# Reading a nanobody interface through its mutations

The target was a putative endonuclease from Bacteroidota.

Target sequence: MENSKFYVYILYSVTVDKFYIGYTSNLEERIIRHNQKSKGFTGQFNDWELKYHEVFSSKHEAMTREKQIKNWKSRTKILELINKI

Starting nanobody, numbered sequentially along the chain: EVQLVESGGGVVQPGGSLRLSCAASGFTFSLSSMYWYRQAAGIERELIAAINFVGRGNYVDSVKGRFTISRDNSENTMYLQMNSLRAEDTGLYYCARAARLRLVGGKIKVQMSWGQGTLVTVSS

A model of the two together, with the target as the first chain:
Amino acid sequence: MENSKFYVYILYSVTVDKFYIGYTSNLEERIIRHNQKSKGFTGQFNDWELKYHEVFSSKHEAMTREKQIKNWKSRTKILELINKI
Amino acid sequence: EVQLVESGGGVVQPGGSLRLSCAASGFTFSLSSMYWYRQAAGIERELIAAINFVGRGNYVDSVKGRFTISRDNSENTMYLQMNSLRAEDTGLYYCARAARLRLVGGKIKVQMSWGQGTLVTVSS
């Protein structure tokens, strides 16, 4: 029936020096869009790279996980998650 | 392992052109931003150009209009076309990618992977 996949993802930009956390049903398309914008957070060049992702079978699970990660408000916890592999 | 191998450096006269190449392996090149740095004698490496994985480039002012960064994802290769070369462009040219993120004092620090560099000499 449903073959939909939902992704929670973490991007990092060297030039902006920030993480971005999001969710999407199409990971590759979304990352491309982040890098095609004429302005990023700083209104400058965008160099977002995927550092981490998780796959879910439901949108609700992905949204919940995204909120959980955002609520850490901790670069340390985000980096620990990225490096778990 | 990550490998970055620069080539295409040489000796040229002012006003001349060179095309640098950076052959990459050991990571997913097609999803990575790539960077060119240069290092003149006695100076720290400086970023001169960047290209994101969708092919959009950006440059420092001193090379804008003279240098063009590009990439070929099918060949895992990044390029730097250098035109209207000047004596101050002399230096070692490195390609780079962000390899590793680490925390230093609560701030993210990027550890870059570097090639060995290719020498560009612009002399009259």

All structures and binding effects described here were computed, and none was tested by experiment.

## 1. R56->Y and L101->M

The first variant combined R56->Y in the binder's CDR2 loop with L101->M in CDR3, and predicted affinity stayed about the same. R56 had hydrogen-bonded to the backbone of target K37 and rested against S38, whereas tyrosine lay against target Q36 and K37. Methionine kept the leucine's contacts with target Y12, F19 and L79 and also reached K51. The mutations may have been individually neutral or may have offset each other. The starting design remained the baseline.

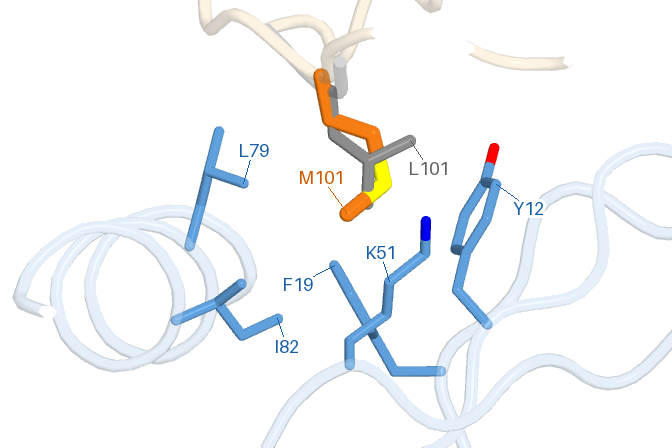
Binder L101->M, with the old side chain in gray, the new one in orange, and target Y12, F19, K51, L79 and I82 in blue. Throughout, dashed lines are the polar contacts of just the one model drawn; the description keeps to bonds found in a majority of the models.

## 2. N52->R

The CDR2 mutation N52->R was predicted to diminish binding. Asparagine had hydrogen-bonded to the backbone at target N35 and N46 while sitting against F45. The variant could not be placed reliably on the target, so its contacts were unknown. A long, charged arginine plausibly could not fit where a short amide had met the backbone, and N52 was kept.

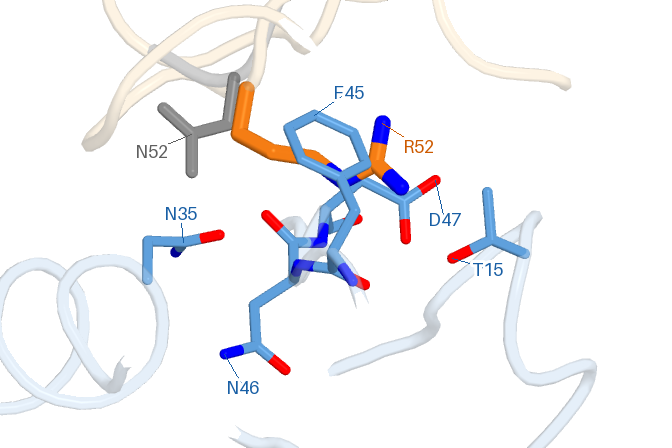
Binder N52->R, laid onto the earlier design's pose, near target T15, N35, F45, N46 and D47.

## 3. G57->D

With G57->D in CDR2, the design ranked level with the baseline. Glycine and aspartate both only grazed target F45, suggesting that this position had room for a side chain but offered the carboxylate no partner. The mutation was not carried forward.

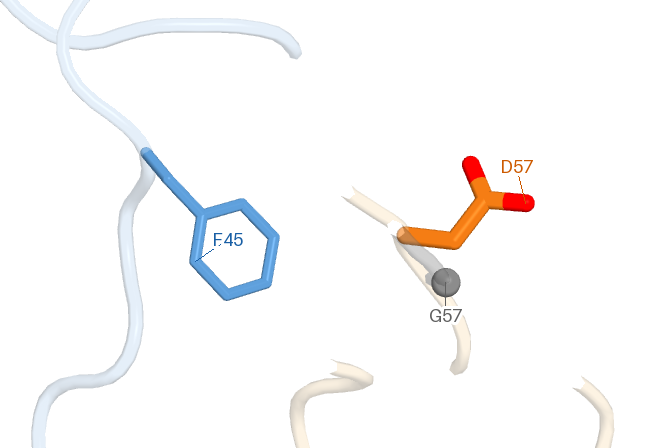
Binder G57->D beside target F45.

## 4. S32->K and Y35->F

Two CDR1 mutations, S32->K and Y35->F, together left the prediction essentially unchanged. Lysine, like serine, made only marginal contact with target E49, forming no salt bridge despite its opposite charge. Phenylalanine preserved the ring contact with target V14 but lacked the hydroxyl that had hydrogen-bonded to D47. Neither mutation was retained.

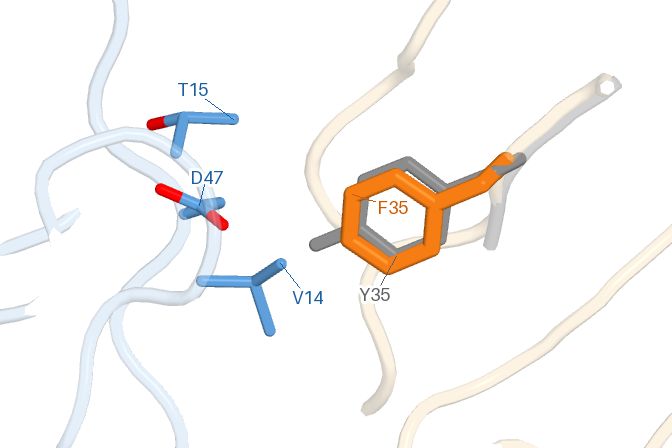
Binder Y35->F with target V14, T15 and D47.

## 5. N58->E

The predicted effect of N58->E in CDR2 was neutral. Asparagine had leaned on target F45, while glutamate found no consistent partner. Elsewhere, binder Y35 settled against target D47. Giving up the asparagine's contact thus carried no evident net cost, and the baseline stood.

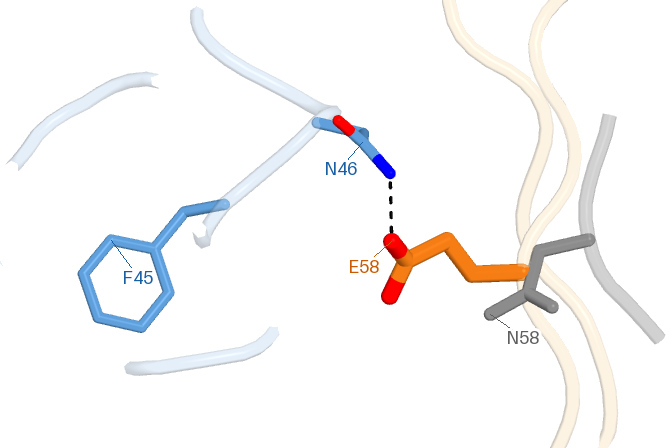
Binder N58->E near target F45 and N46.

## 6. N52->T and L103->M

Pairing N52->T in CDR2 with L103->M in CDR3 gave a variant that ranked worse. In the baseline, N52 bonded to the target backbone and L103 lay against target T76 and L79 on a helix. No dependable binding geometry emerged for the variant, which was dropped. Loss of the amide was a reasonable suspect given variant 2, but the methionine's share could not be separated.

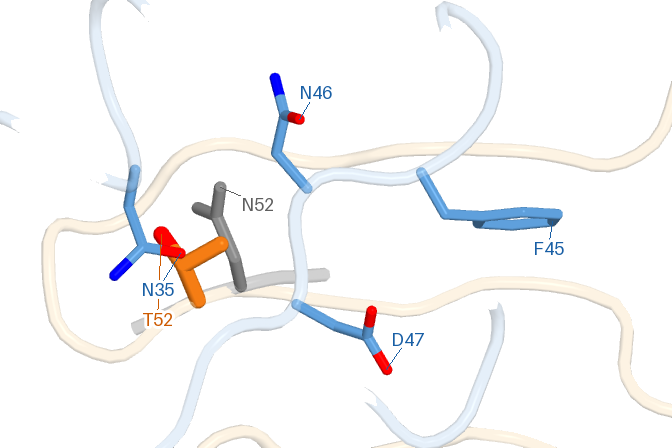
Binder N52->T among target N35, F45, N46 and D47.

## 7. S32->N

The CDR1 mutation S32->N made no appreciable difference to predicted binding. Asparagine only skimmed target E49, as serine had. Exchanging one neutral polar side chain for another added no interaction, and serine stayed.

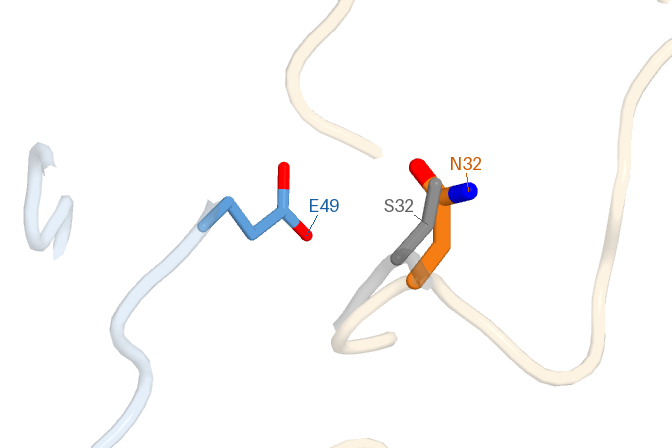
Binder S32->N beside target E49.

## 8. S33->R

Predicted affinity fell with S33->R in CDR1. S33 had made a backbone hydrogen bond with target E49, and the arginine variant's position on the target was too uncertain to interpret. Such a bond brings the chains close together, so there may have been little room for a large side chain. The baseline kept S33.

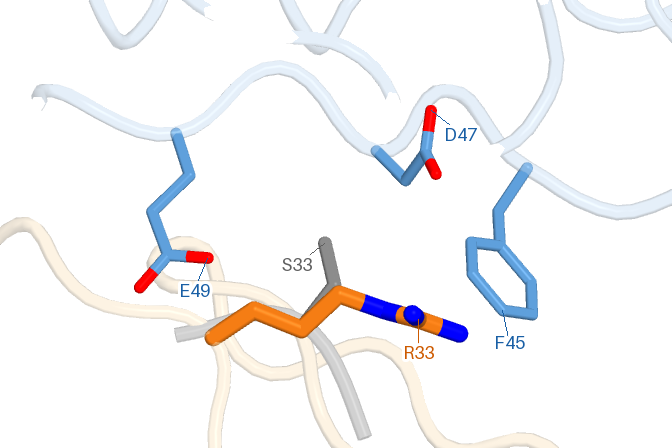
Binder S33->R with target F45, D47 and E49.

## 9. Y35->F

Tried alone, Y35->F came out about even with the baseline and was not adopted. The ring again stayed against target V14, and the hydrogen bond to target D47 again disappeared. This isolated the hydroxyl and suggested that it contributed little. A hydrogen bond can be nearly neutral when its partners must give up similar bonds to water.

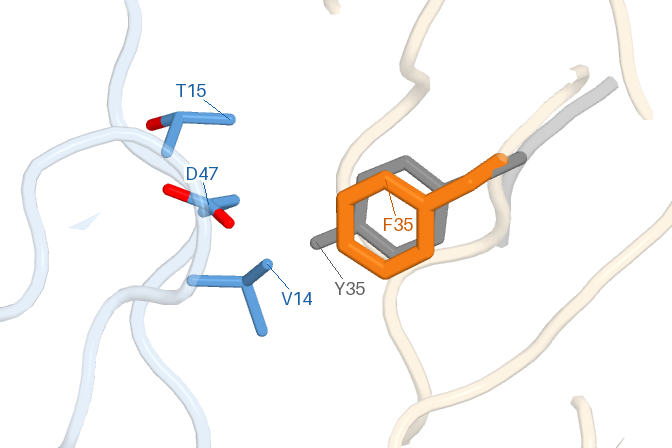
Binder Y35->F as a single mutation, near target V14, T15 and D47.

## 10. R56->L and I108->Y

The combination of R56->L in CDR2 and I108->Y in CDR3 left predicted affinity about where it was. Leucine lost the arginine's bond to the target K37 backbone and only brushed N35, Q36 and F45. At binder position 108, isoleucine had touched target Y12, F19 and R75, whereas tyrosine hydrogen-bonded to R75 and lay against it and L79. Binder Y35 also gained contact with target D47. Gains and losses may have balanced, and the baseline was unchanged.

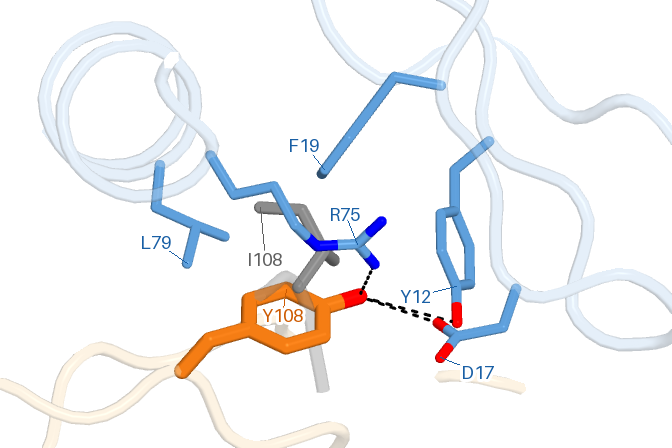
Binder I108->Y, with the old binder laid onto the new pose, near target Y12, D17, F19, R75 and L79.

## 11. N58->G

Removing a CDR2 side chain through N58->G was predicted to boost binding. Asparagine had rested on target F45, while glycine made only glancing contact with F41 and F45. Elsewhere, binder Y35 closed against target D47, and binder I108 reached target L79. The missing bulk, or glycine's greater backbone freedom, may have let the rest of the binder seat better. This variant became the baseline.

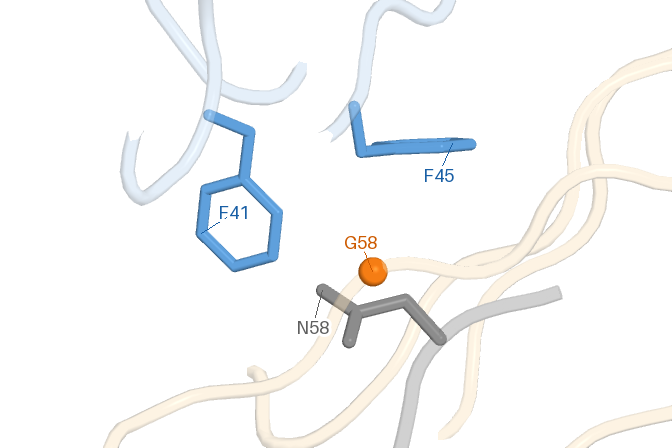
Binder N58->G beside target F41 and F45.

## 12. S32->R and R102->L

Adding S32->R in CDR1 and R102->L in CDR3 put the design ahead in the prediction. Where serine had hardly reached target E49, arginine lay against it and formed a salt bridge, although this brought it near the like charge of target K51. Binder position 102 stayed at the fringe of target L79. Binder R56 gained a hydrogen bond to the target K37 backbone, while binder N52 and V54 lost close packing with target N35 and I32, respectively.

The salt bridge was the most visible explanation, especially as lysine and asparagine had not engaged E49, but neither mutation was tested alone. Both joined G58 in the baseline.

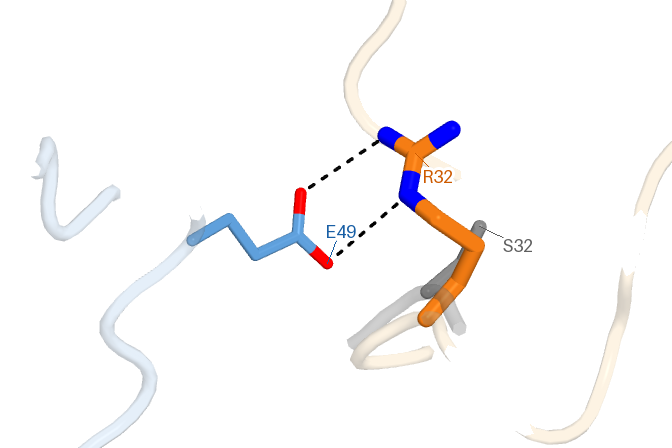
Binder S32->R with target E49.

## 13. L31->G and R56->N

The variant carrying L31->G in CDR1 and R56->N in CDR2 ranked alongside the new baseline. Position 31 remained peripheral to target E49. R56 had hydrogen-bonded to the backbone of target Q36 and K37, and asparagine bonded to that of N35 instead. Binder L101 and V110 added contacts with target K51 and V14, respectively. This stretch of target backbone seemed to accept different partners, and neither mutation was kept.

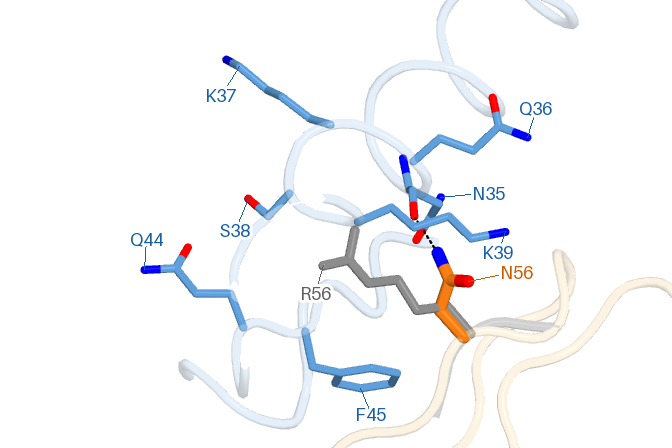
Binder R56->N near target N35, Q36, K37, S38 and Q44.

## 14. V54->S and L103->A

For V54->S in CDR2 with L103->A in CDR3, the predicted effect was negative. Valine had rested against target N35, but serine made no lasting contact. Leucine had covered target T76 and L79, while alanine scarcely reached L79. Hydrogen bonds from binder N52 and R56 to the backbone of target N35 and K37, respectively, also vanished. Shrinking both nonpolar side chains probably loosened the fit, although their separate costs were unknown. The variant was set aside.

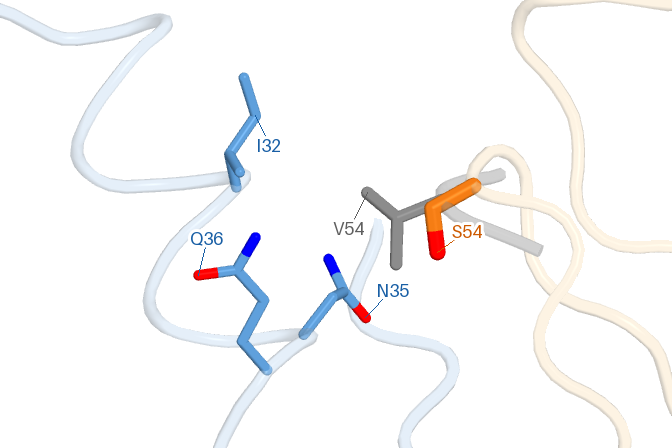
Binder V54->S with target I32, N35 and Q36.

## 15. N52->I and V110->L

With N52->I in CDR2 and V110->L in CDR3, predicted affinity fell sharply. Isoleucine had no polar side-chain group to replace the asparagine's bonds to target N35 and N46. V110 had touched target Y12, but no trustworthy model of the complex showed what leucine did there. The result fitted a need for asparagine at binder position 52, without excluding a cost from L110. Both mutations were discarded.

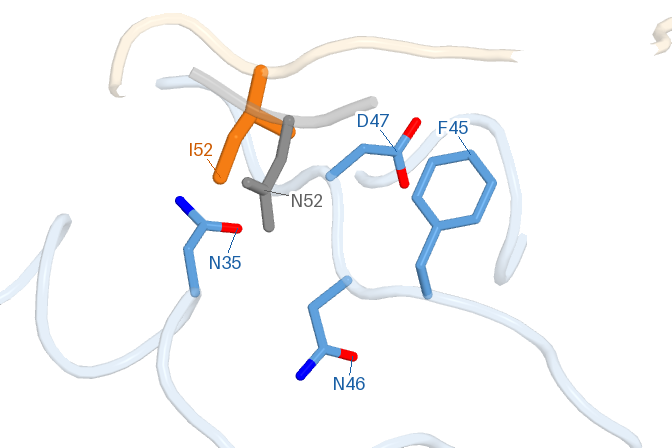
Binder N52->I among target N35, F45, N46 and D47.

## 16. S33->A and Y35->V

The CDR1 pair S33->A and Y35->V came out far behind in the prediction and was not kept. S33 had supplied the backbone hydrogen bond with target E49, while Y35 had lain across target V14 and D47 and bonded to the latter. The variant's binding geometry was unresolved. Since the tyrosine hydroxyl had earlier been dispensable, loss of the ring, loss of the serine side chain, or both seemed likelier causes.

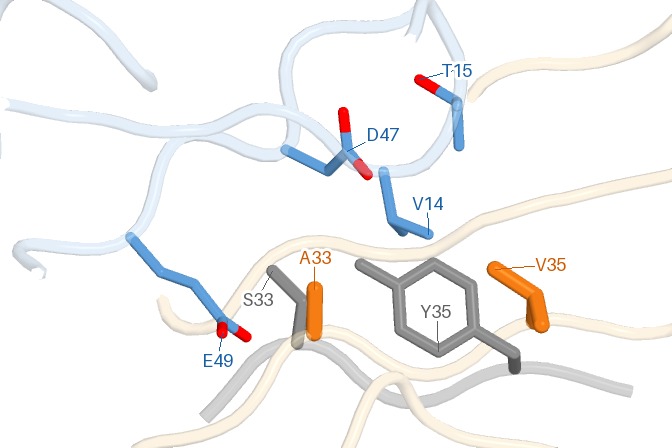
Binder S33->A and Y35->V with target V14, T15, D47 and E49.

## 17. L101->W

Enlarging a CDR3 side chain through L101->W made the design rank worse. Tryptophan kept the contacts with target Y12, F19 and L79 and added K51, while binder S33 and V54 gained packing against target E49 and I32, respectively. These contacts did not explain the decline, since methionine had reached the same residues in the neutral variant 1. The large, rigid ring may have fitted awkwardly, and leucine was retained.

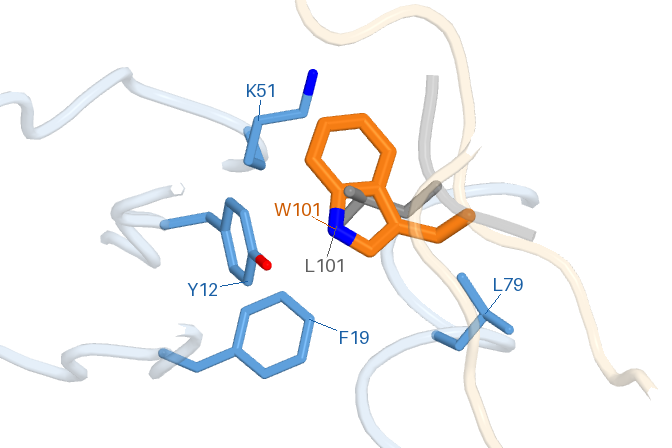
Binder L101->W among target Y12, F19, K51 and L79.

## 18. F53->L

Predicted affinity rose with F53->L in CDR2. Phenylalanine had spanned I31, I32 and N35 on a target helix, whereas leucine contacted only N35. Its neighbors drew closer, however, with binder N52 regaining its packing against target N35 and binder V54 against target I32. The smaller side chain may have allowed the loop as a whole to sit more snugly. L53 entered the baseline.

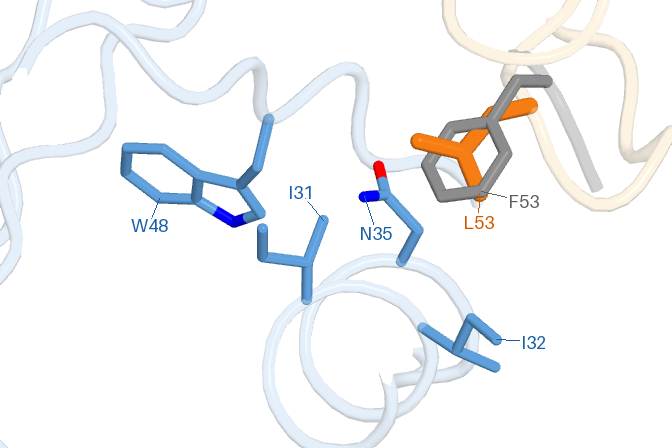
Binder F53->L near target I31, I32, N35 and W48.

## 19. G58->E

The CDR2 mutation G58->E was predicted to diminish binding. Glutamate pressed against target F45, which glycine had only grazed. Binder N52 and R56 gained packing with target D47 and Q36, respectively, but binder Y35 lost its packing with D47, as did N52 with target N35. Glutamate had earlier tied with asparagine, and glycine now ranked above both, suggesting that having a side chain here mattered more than its charge. G58 was kept.

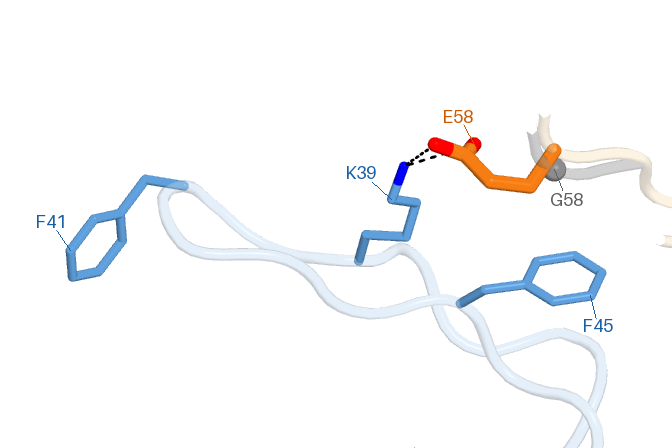
Binder G58->E with target K39, F41 and F45.

## The final design and what the target favored

The best design was variant 18, which carried S32->R, F53->L, N58->G and R102->L. It ranked far better than the start, and its interface was predicted with moderate confidence.

Final sequence: EVQLVESGGGVVQPGGSLRLSCAASGFTFSLRSMYWYRQAAGIERELIAAINLVGRGGYVDSVKGRFTISRDNSENTMYLQMNSLRAEDTGLYYCARAARLLLVGGKIKVQMSWGQGTLVTVSS

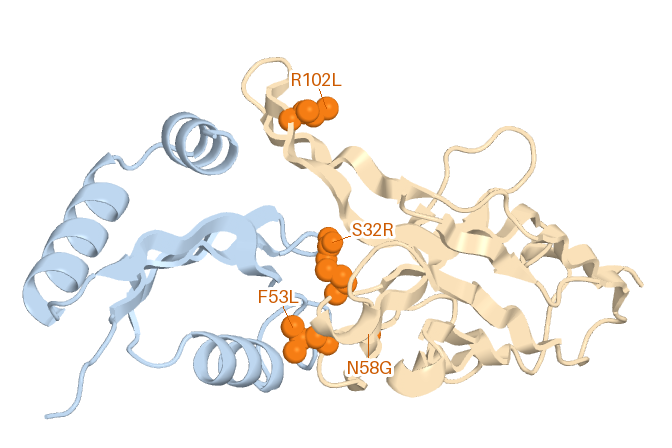
The final complex, with the target in pale blue, the binder in pale orange, and side chains that differ from the start as orange spheres.

In CDR2, the predictions favored asparagine at position 52, bonded to the backbone of target N35 and N46, and every variant that replaced it fell behind. They also favored moderate nonpolar side chains, binder L53 and V54, against the helix bearing target N35, and glycine at binder position 58 near target F45. Binder R56 bonded to the backbone of target Q36, K37 and Q44 in the final model, although variants replacing it had been tolerated.

In CDR1, the preferred pattern was a small serine at 33 and an aromatic ring at 35 against target V14. Arginine at 32 paired with target E49, though its predicted benefit was seen only together with leucine at 102. In CDR3, the aliphatic L101, L103, I108 and V110 covered the largely nonpolar surface around target Y12, F19 and L79.

The predictions argued against arginine at binder position 33, tryptophan at 101 and glutamate in place of G58, and against trimming 54 with 103 or 33 with 35. Overall, they favored side chains sized to let their neighbors sit well over side chains that simply touched more of the target.